# Side-chain changes in a nanobody modelled against GlcG

The nanobody covered a largely helical surface of protein GlcG from Pseudomonadales, where nonpolar side chains lay among charged residues and neighboring loops. Structures and outcomes here were all computed, and no binder was made or tested.

Target sequence: MHNRPVLDGNDIDQMLNAATREALANGWAVSVALVDEGGHLLAFRRLPGASPSSARIAIDKARSAALTRRPTRFFADMLAAGELGAGSLHGVIPMGGGLPVLHGEHALGGIAASGVKSEFDVLIAAAGLAALSLEQFP

Starting nanobody: QVQLQESGGGLVQPGGSLRLSCAASGSLSGVDYVGWYRQAPGKQREPVAISDSGGNAGYAEPVKGRFTISRDNAQNKVYLQMNSLKPEDTAVYYCWLLGSGIRGQSWGQGTQVTVSS

This is the structural model for those sequences.
């Protein structure tokens, strides 16, 4: 048996709040989801004006990033290159906006946004990642 | 792990320009995203600009139209051109990349940008 780090309640709150602040500061109406290393939901927020479909999509992007330990954009790029099998991978969402939550060599989960262009969804998710990474920098 | 080193920070007057540079110790060809974050005193670190492997860029709204991210894959460098600088742009700026697979994130040590009269 091995020990590994997991997201605690403070980590979860800081990440969700940072992603939410980024979206609000930019006027982006999105859903934000944070999942554990197994892809199970830890936190969720649908901002005012975000479409109902953004809720499920944000959760699915976060899960895909957690399980694959890759940005969801990686699989979108595979489809764009004609690798159609990427659309059939179990638990994978081939749409940008989801980022893996990594700490050292450990995968801790996934974070995602959905509701605007994928470049902006990724900025929102990245703001959440930066809240976790505060202790990694002087 | 890819190591990142920023340069080009400094003191600049409002309305001025700076170009930040980030040197990577390894190839950028296997990297999903490159980007720049900033952290003002007493605030959380926030993303400023992110570029994917296809050259699509996203910018935070306060910097849109003023900042431009670019990269030189031959020299393994990432740049941030910062124009029309404002006092609120004062922060430590960090280079960031997200690699493929389990390679994870890499962060630079940061470079100070101060916008003041």
């Amino acid at each position: 048996m091995h020990n590994r780090p997991v997201l605690d309640g403070n980590d979860i709150d800081q990440m969700l709040n940072a992603a939410t602040r980024e979206a609000l500061a930019n006027g982006w109406a999105v859903s934000v989801a944070l999942v554990d290393e197994g892809g199970h939901l830890l936190a969720f927020r649908r901002l005012p004006g975000a479409s109902p479909s953004s809720a499920r999509i944000a959760i699915d992007k976060a899960r895909s990033a957690a399980l694959t330990r890759r940005p969801t954009r990686f699989f979108a790029d595979m489809l764009a290159a004609g690798e159609l099998g990427a659309g059939s991978l179990h638990g994978v969402i081939p749409m940008g906006g989801g980022l893996p939550v990594l700490h050292g060599e450990h995968a801790l989960g996934g974070i995602a946004a959905s509701g605007v262009k994928s470049e902006f969804d990724v900025l929102i998710a990245a703001a959440g990642l930066a809240a976790l990474s505060l202790e990694q920098f002087p | 792990q890819v190591q990142l080193q920023e340069s080009g920070g400094g003191l600049v007057q409002p309305g001025g320009s700076l170009r930040l540079s980030c040197a990577a110790s390894g190839s950028l060809s296997g990297v999903d995203y490159v980007g720049w974050y900033r952290q003002a005193p007493g605030k959380q670190r926030e993303p400023v600009a992110i570029s994917d492997s296809g050259g699509n860029a996203g910018y935070a709204e306060p910097v849109k139209g003023r900042f431009t991210i670019s990269r030189d894959n031959a020299q393994n460098k990432v740049y941030l051109q910062m124009n029309s600088l404002k006092p609120e742009d004062t922060a430590v700026y960090y280079c960031w990349l997200l690699g493929s697979g389990i390679r994870g994130q890499s962060w630079g040590q940061g470079t100070q940008v101060t916008v003041s009269s």

Numbering is sequential along each chain and follows no antibody scheme. At the start, binder Asp32, Tyr33 and Leu98 lay against target Pro71, and binder Asp52 paired with target Arg73. The binder's framework residues Tyr37, Arg45 and Pro47 covered the helix bearing target Leu123, Ala126 and Ala130. In each round, a script altered the incumbent, the best design so far.

## 1. Binder positions 33 and 52

Together, p.Tyr33Phe in CDR1 and p.Asp52Asn in CDR2 were predicted to reduce affinity sharply relative to the incumbent. Tyr33 had rested on target Pro71, Arg73, Leu99 and Val122, while Asp52 had formed a salt bridge with Arg73. The variant lacked both a hydroxyl and a negative charge, and it could not be placed reliably on the target. Neither loss was isolated, and the starting design was retained.

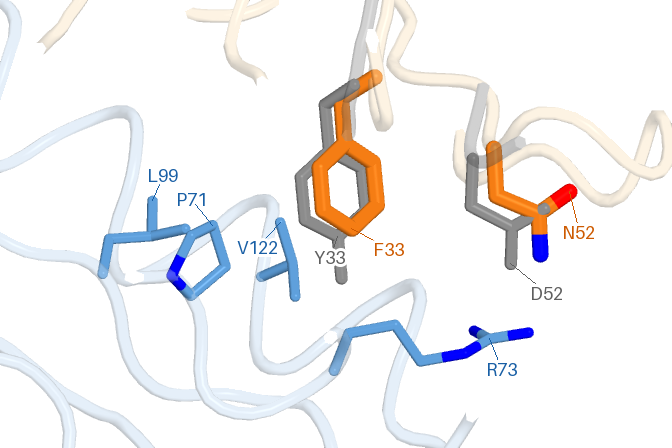
Changes p.Tyr33Phe and p.Asp52Asn, laid onto the earlier pose near target Pro71, Arg73, Leu99 and Val122, with old side chains gray, new ones orange and target residues blue. The close-ups each come from a single predicted structure, whose polar contacts are dashed; the discussion ignores those that don't recur across predictions.

## 2. Binder position 33

With p.Tyr33Phe alone, the binder was expected to grip far more loosely than the incumbent. Again no dependable pose emerged, although Asp52 was intact. Phenylalanine keeps the ring, so the hydroxyl appeared to matter, perhaps by suiting the polar surroundings of target Arg73. The contacts showed no Tyr33 hydrogen bond that would explain this.

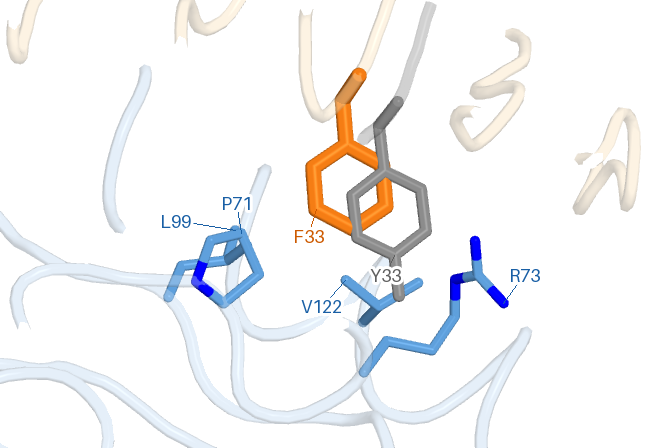
Change p.Tyr33Phe beside target Pro71, Arg73, Leu99 and Val122.

## 3. Binder position 58

For p.Gly58Tyr in CDR2, the computed effect on binding was strongly positive. Glycine had only grazed target Glu119, Phe120 and Leu123, whereas tyrosine lay against Glu119 and Leu123 and hydrogen-bonded to Arg73. The ring probably covered unused surface while bringing a polar tip to the arginine. Elsewhere, binder Gln105 and Trp107 gained packing on target Leu129 and Ala130, respectively, and binder Leu98 left Pro71. This variant became the incumbent.

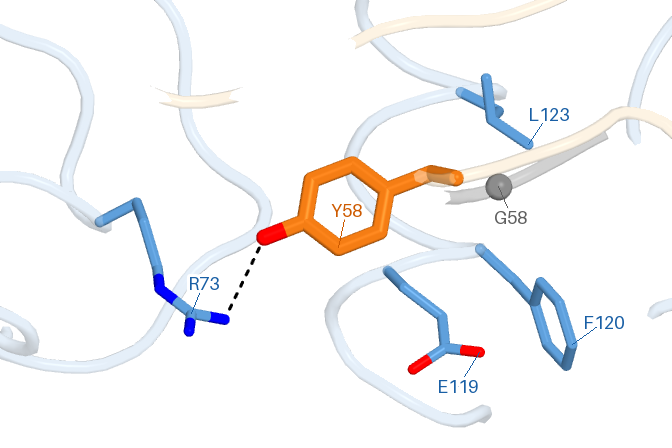
Change p.Gly58Tyr among target Arg73, Glu119, Phe120 and Leu123.

## 4. Binder positions 33 and 104

The variant carrying p.Tyr33Asn and p.Gly104Asp had much lower predicted affinity than the incumbent. Tyr33 had covered target Pro71, Leu99 and Val122, and binder Gly104 in CDR3 had just brushed target Leu102. No reliable pose remained. A small polar amide seemed a poor substitute for a ring on this nonpolar patch, although the added aspartate may have contributed.

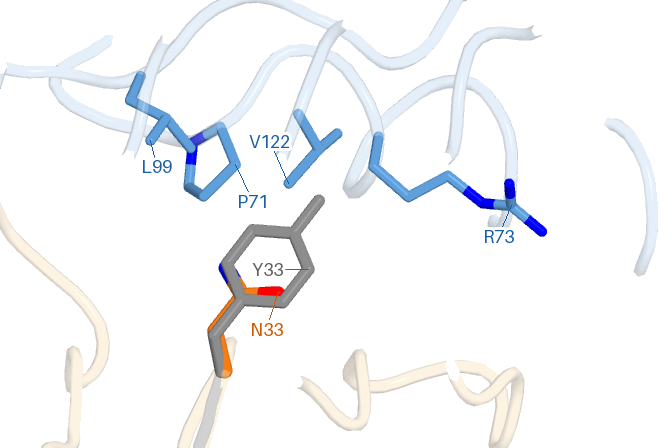
Change p.Tyr33Asn, laid onto the earlier pose beside target Pro71, Arg73, Leu99 and Val122.

## 5. Binder position 58

The change p.Tyr58Ser was predicted to reduce affinity greatly. The binder took a different pose, with serine against target Glu119 and Phe120 and without the Arg73 hydrogen bond or Leu123 packing. Serine keeps a hydroxyl, but presumably held it too near the backbone to stand in for tyrosine.

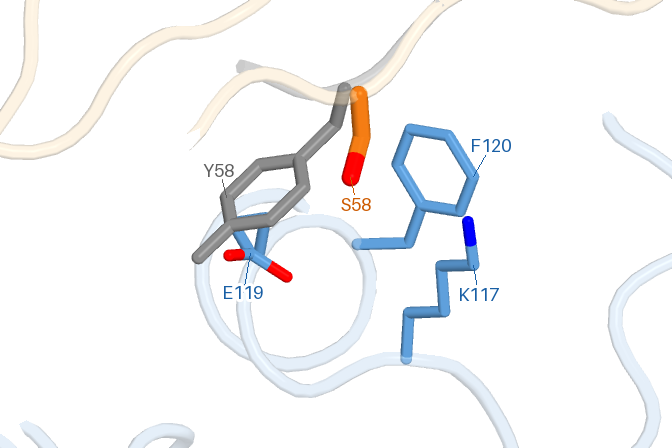
Change p.Tyr58Ser near target Lys117, Glu119 and Phe120, with the old binder laid onto the new pose.

## 6. Binder positions 101 and 104

Once p.Gly101Ser and p.Gly104Trp were made in CDR3, the modelled grip was far looser than the incumbent's. Position 101 had no stable contact before or after, and the large tryptophan only skimmed target Leu102, Gly104 and Glu105. The pose shifted: binder Arg45 and Leu98 regained packing, while binder Gln105 lost its packing on target Leu129. Replacing flexible glycines may have strained the loop.

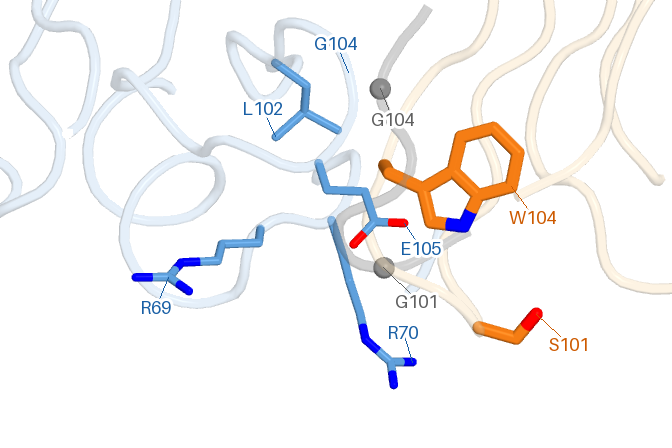
Changes p.Gly104Trp and p.Gly101Ser near target Arg69, Arg70, Leu102, Gly104 and Glu105.

## 7. Binder positions 53 and 58

The computed outcome of p.Ser53Lys with p.Tyr58His, both in CDR2, was strongly negative for binding. Ser53 had made no lasting contact, and lysine hardly reached target Phe74. Histidine kept the packing on Glu119 and Leu123 but not the hydrogen bond to Arg73, plausibly because it is shorter than tyrosine. Binder Pro47 also lost contact with target Leu123.

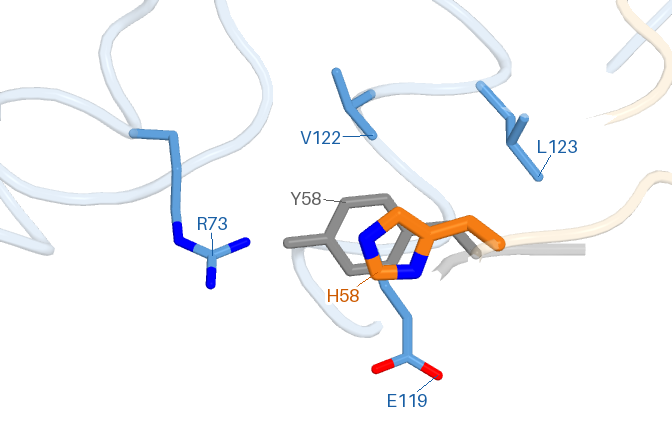
Change p.Tyr58His beside target Arg73, Glu119, Val122 and Leu123.

## 8. Binder positions 59 and 101

Variant p.Tyr59Pro with p.Gly101Leu had lower predicted affinity than the incumbent. Tyr59 in CDR2 had lightly touched target Phe120 and Leu123, and proline retained only the marginal Leu123 contact. Like the glycine it replaced, Leu101 found no steady partner. These small differences did not explain the decline.

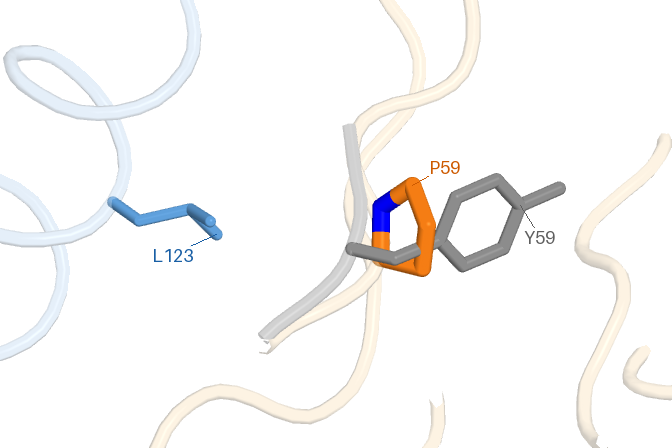
Change p.Tyr59Pro next to target Leu123.

## 9. Binder positions 58 and 105

Combining p.Tyr58Leu with p.Gln105Phe in CDR3 was predicted to reduce affinity by a wide margin. Leucine met target Glu119 and Phe120, giving up Arg73 and Leu123. Phenylalanine stayed against target Leu129 but lost glutamine's hydrogen bond to that residue's backbone. Both new side chains lack polar groups, which may have cost more than a new hydrogen bond from binder Ser100 to target Arg70 returned.

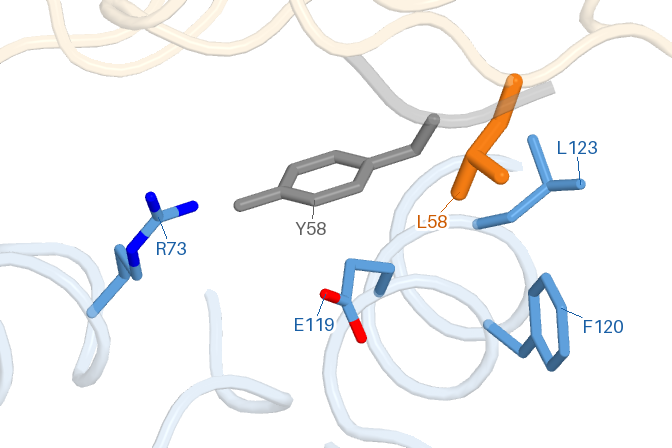
Change p.Tyr58Leu among target Arg73, Glu119, Phe120 and Leu123.

## 10. Binder positions 53 and 58

With p.Ser53Gly and p.Tyr58His, the binder was expected to hold the target much more loosely than the incumbent. Position 53 remained without a stable partner, and histidine again lay on target Glu119 and Leu123 without bonding to Arg73. The recurrence of round 7's result pointed toward histidine, although both variants also lacked Ser53.

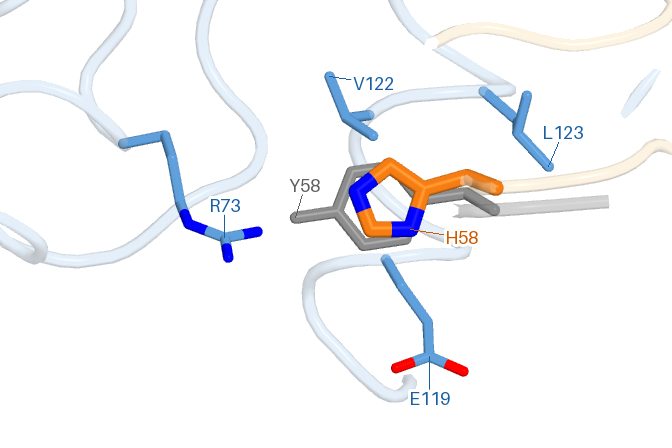
Change p.Tyr58His with target Arg73, Glu119, Val122 and Leu123.

## 11. Binder position 58

For p.Tyr58Trp, the computed effect on binding was strongly negative. Tryptophan pressed against target Arg73 and Glu119, but lost the Arg73 hydrogen bond and the Leu123 packing. In this pose, a larger aromatic ring apparently could not reproduce tyrosine's fit, and the Tyr58 design remained the incumbent.

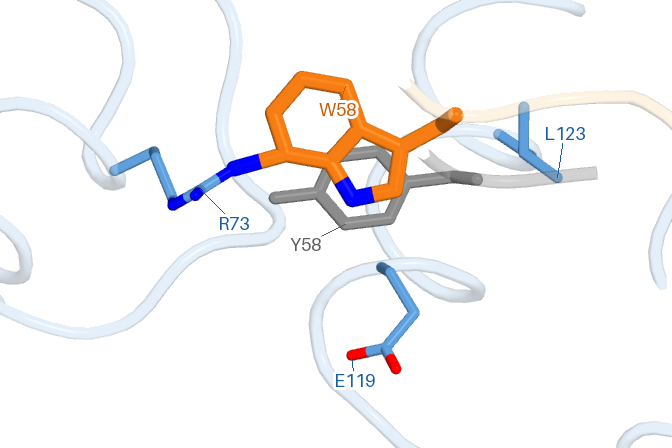
Change p.Tyr58Trp beside target Arg73, Glu119 and Leu123.

## 12. Binder positions 32 and 54

The variant with p.Asp32Glu in CDR1 and p.Gly54Asn in CDR2 had higher predicted affinity than the incumbent. Asp32 had only packed against target Pro71. Glutamate kept that contact and added salt bridges to Arg70 and Arg73, probably through its longer reach, along with a backbone hydrogen bond to Arg73. Asn54 hydrogen-bonded to target Asp77, where glycine had made no steady contact, and binder Tyr58 gained packing on target Val122. The two contributions could not be separated, and both changes were carried forward.

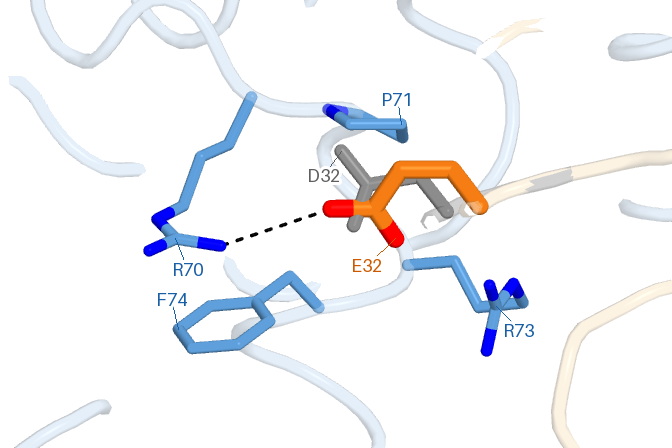
Change p.Asp32Glu near target Arg70, Pro71, Arg73 and Phe74.

## 13. Binder positions 32 and 58

Together, p.Glu32Val and p.Tyr58Pro were predicted to enhance affinity over the incumbent. Valine gave up the salt bridges and nestled against target Pro71, Arg73 and Phe74. Tyr58, by then no longer bonded to Arg73, had covered Glu119, Val122 and Leu123; proline covered Glu119, Phe120 and Leu123.

The pose shifted. Binder Ser53 gained a hydrogen bond to target Asp77, and binder Ile50 reached target Val122. Binder Tyr37 lost its hydrogen bond to the target Ala126 backbone, while binder Glu46 moved away from the like-charged target Glu22. Compact nonpolar side chains may have suited this new seating, though neither was tried alone. The pair entered the incumbent.

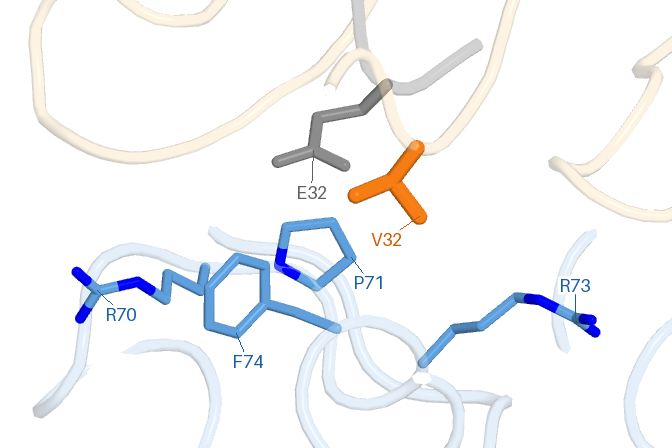
Change p.Glu32Val near target Arg70, Pro71, Arg73 and Phe74.

## 14. Binder positions 54 and 100

After p.Asn54Tyr and p.Ser100Thr, the modelled grip was far looser than the incumbent's. Asn54 had by then only grazed target Arg73, and tyrosine rested on Asp77. Ser100 in CDR3 had packed against and hydrogen-bonded to target Arg70, whereas threonine merely brushed Pro71. Binder Gln44, Arg45 and Ile50 also lost packing, suggesting that added bulk at either site disturbed the wider fit.

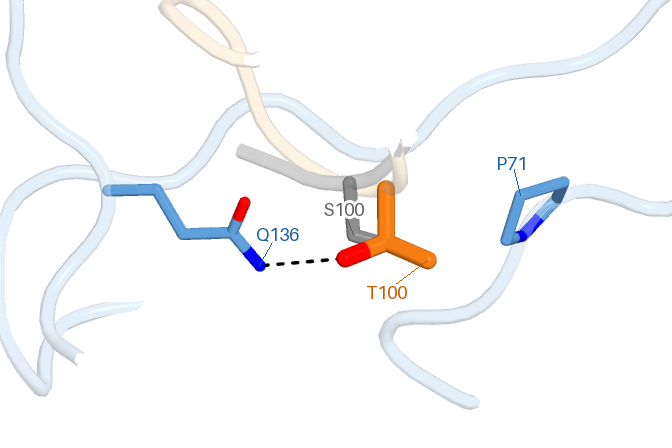
Change p.Ser100Thr near target Pro71 and Gln136, with the old binder laid onto the new pose.

## 15. Binder positions 101 and 105

The computed outcome of p.Gly101Trp with p.Gln105Tyr was negative for binding. Gly101 had shared a backbone-to-backbone hydrogen bond with target Arg69, but tryptophan had no steady contact. Tyr105 traded glutamine's hydrogen bond to the target Leu102 backbone for one to the Pro100 backbone, and spread over Pro100, Leu102 and Leu129. Binder Ser100 lost its packing on Arg70 and bonded to it through backbone instead. The broader coverage at position 105 apparently did not offset the rearranged CDR3 contacts.

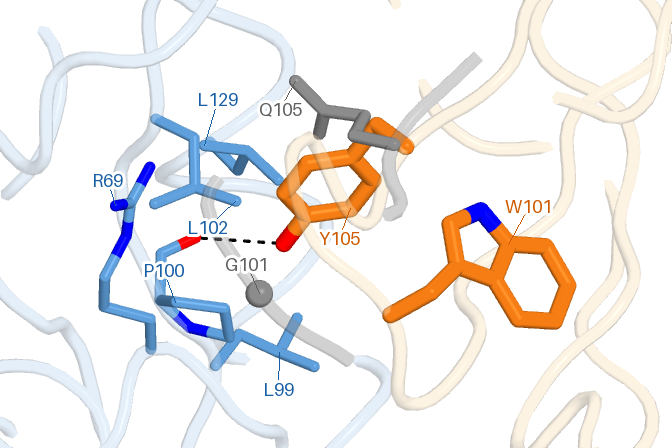
Changes p.Gln105Tyr and p.Gly101Trp near target Arg69, Leu99, Pro100, Leu102 and Leu129.

## 16. Binder positions 52 and 58

Variant p.Asp52Lys with p.Pro58Ala had much lower predicted affinity than the incumbent. It yielded no trustworthy pose. Lysine put a positive charge where aspartate had paired with target Arg73, and alanine offered less surface than proline to Glu119, Phe120 and Leu123. Charge repulsion was a likely cause, but was not isolated.

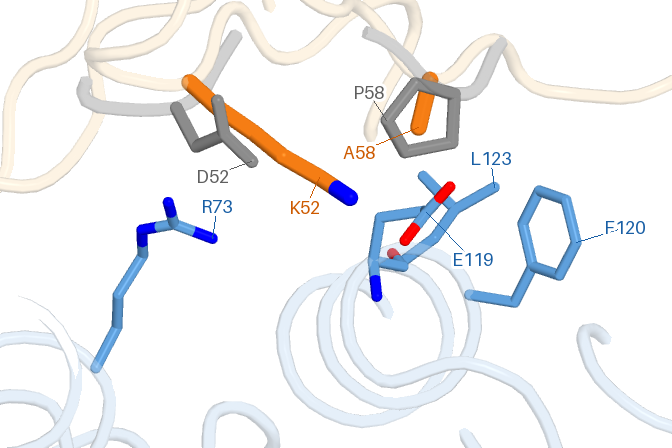
Changes p.Pro58Ala and p.Asp52Lys, laid onto the earlier pose near target Arg73, Glu119, Phe120 and Leu123.

## 17. Binder positions 32 and 58

The pair p.Val32Asp and p.Pro58Ser was predicted to reduce affinity sharply. In a different pose, aspartate made a salt bridge and a backbone hydrogen bond to target Arg73 but lacked valine's packing on Pro71 and Phe74. Serine hydrogen-bonded to Glu119 and still met Phe120, but lost Leu123. The new polar bonds seemed not to compensate for the lost nonpolar packing.

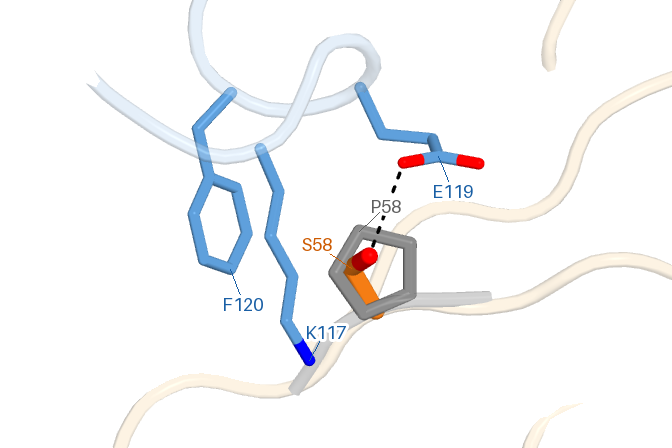
Change p.Pro58Ser near target Lys117, Glu119 and Phe120, with the old binder laid onto the new pose.

## The best design

The best design came from round 13 and differed from the start by p.Asp32Val, p.Gly54Asn and p.Gly58Pro. It was predicted to bind far better than the starting nanobody, and its interface was modelled with confidence.

Final sequence: QVQLQESGGGLVQPGGSLRLSCAASGSLSGVVYVGWYRQAPGKQREPVAISDSNGNAPYAEPVKGRFTISRDNAQNKVYLQMNSLKPEDTAVYYCWLLGSGIRGQSWGQGTQVTVSS

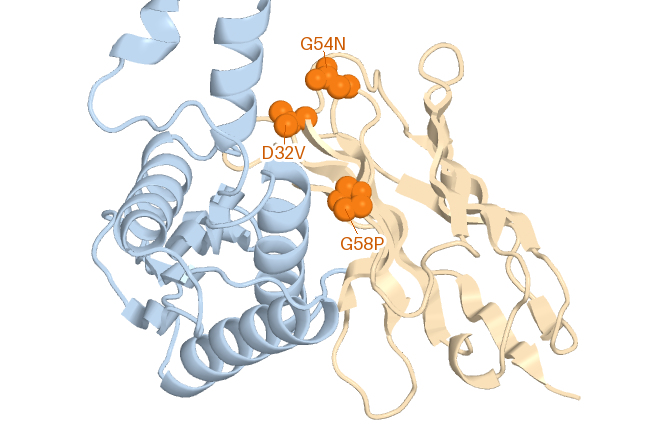
The final complex, with the target pale blue, the binder pale orange and side chains that differ from the start as orange spheres.

## What the target wants from a binder

The predictions favored tyrosine at binder position 33, covering target Pro71, Arg73, Leu99 and Val122; even phenylalanine did not substitute. They also favored keeping the negative charge of Asp52 opposite Arg73, although that residue was never changed alone. At position 32, nonpolar valine against Pro71 and Phe74 featured in the best design, while glutamate reaching both arginines accompanied an earlier gain.

At position 58, the preference appeared to depend on context. Tyrosine was favored in the earlier pose, and proline alongside Val32 in the shifted one. Both packed on target Glu119 and Leu123, though histidine showed that this packing did not guarantee a gain. Variants with serine, alanine, leucine, histidine or tryptophan there all fared worse.

In the best model, small polar side chains supplied hydrogen bonds, from binder Ser53 to target Asp77 and from binder Ser100 to target Arg70. Binder Gly101 bonded to the backbone of target Arg69, binder Arg103 paired with target Glu105, and the framework's Tyr37, Arg45 and Pro47 covered the alanine-rich helix. The predictions argued against replacing the CDR3 glycines at 101 and 104, though only paired changes tested this, and against trading nonpolar packing at both 32 and 58 for short polar side chains.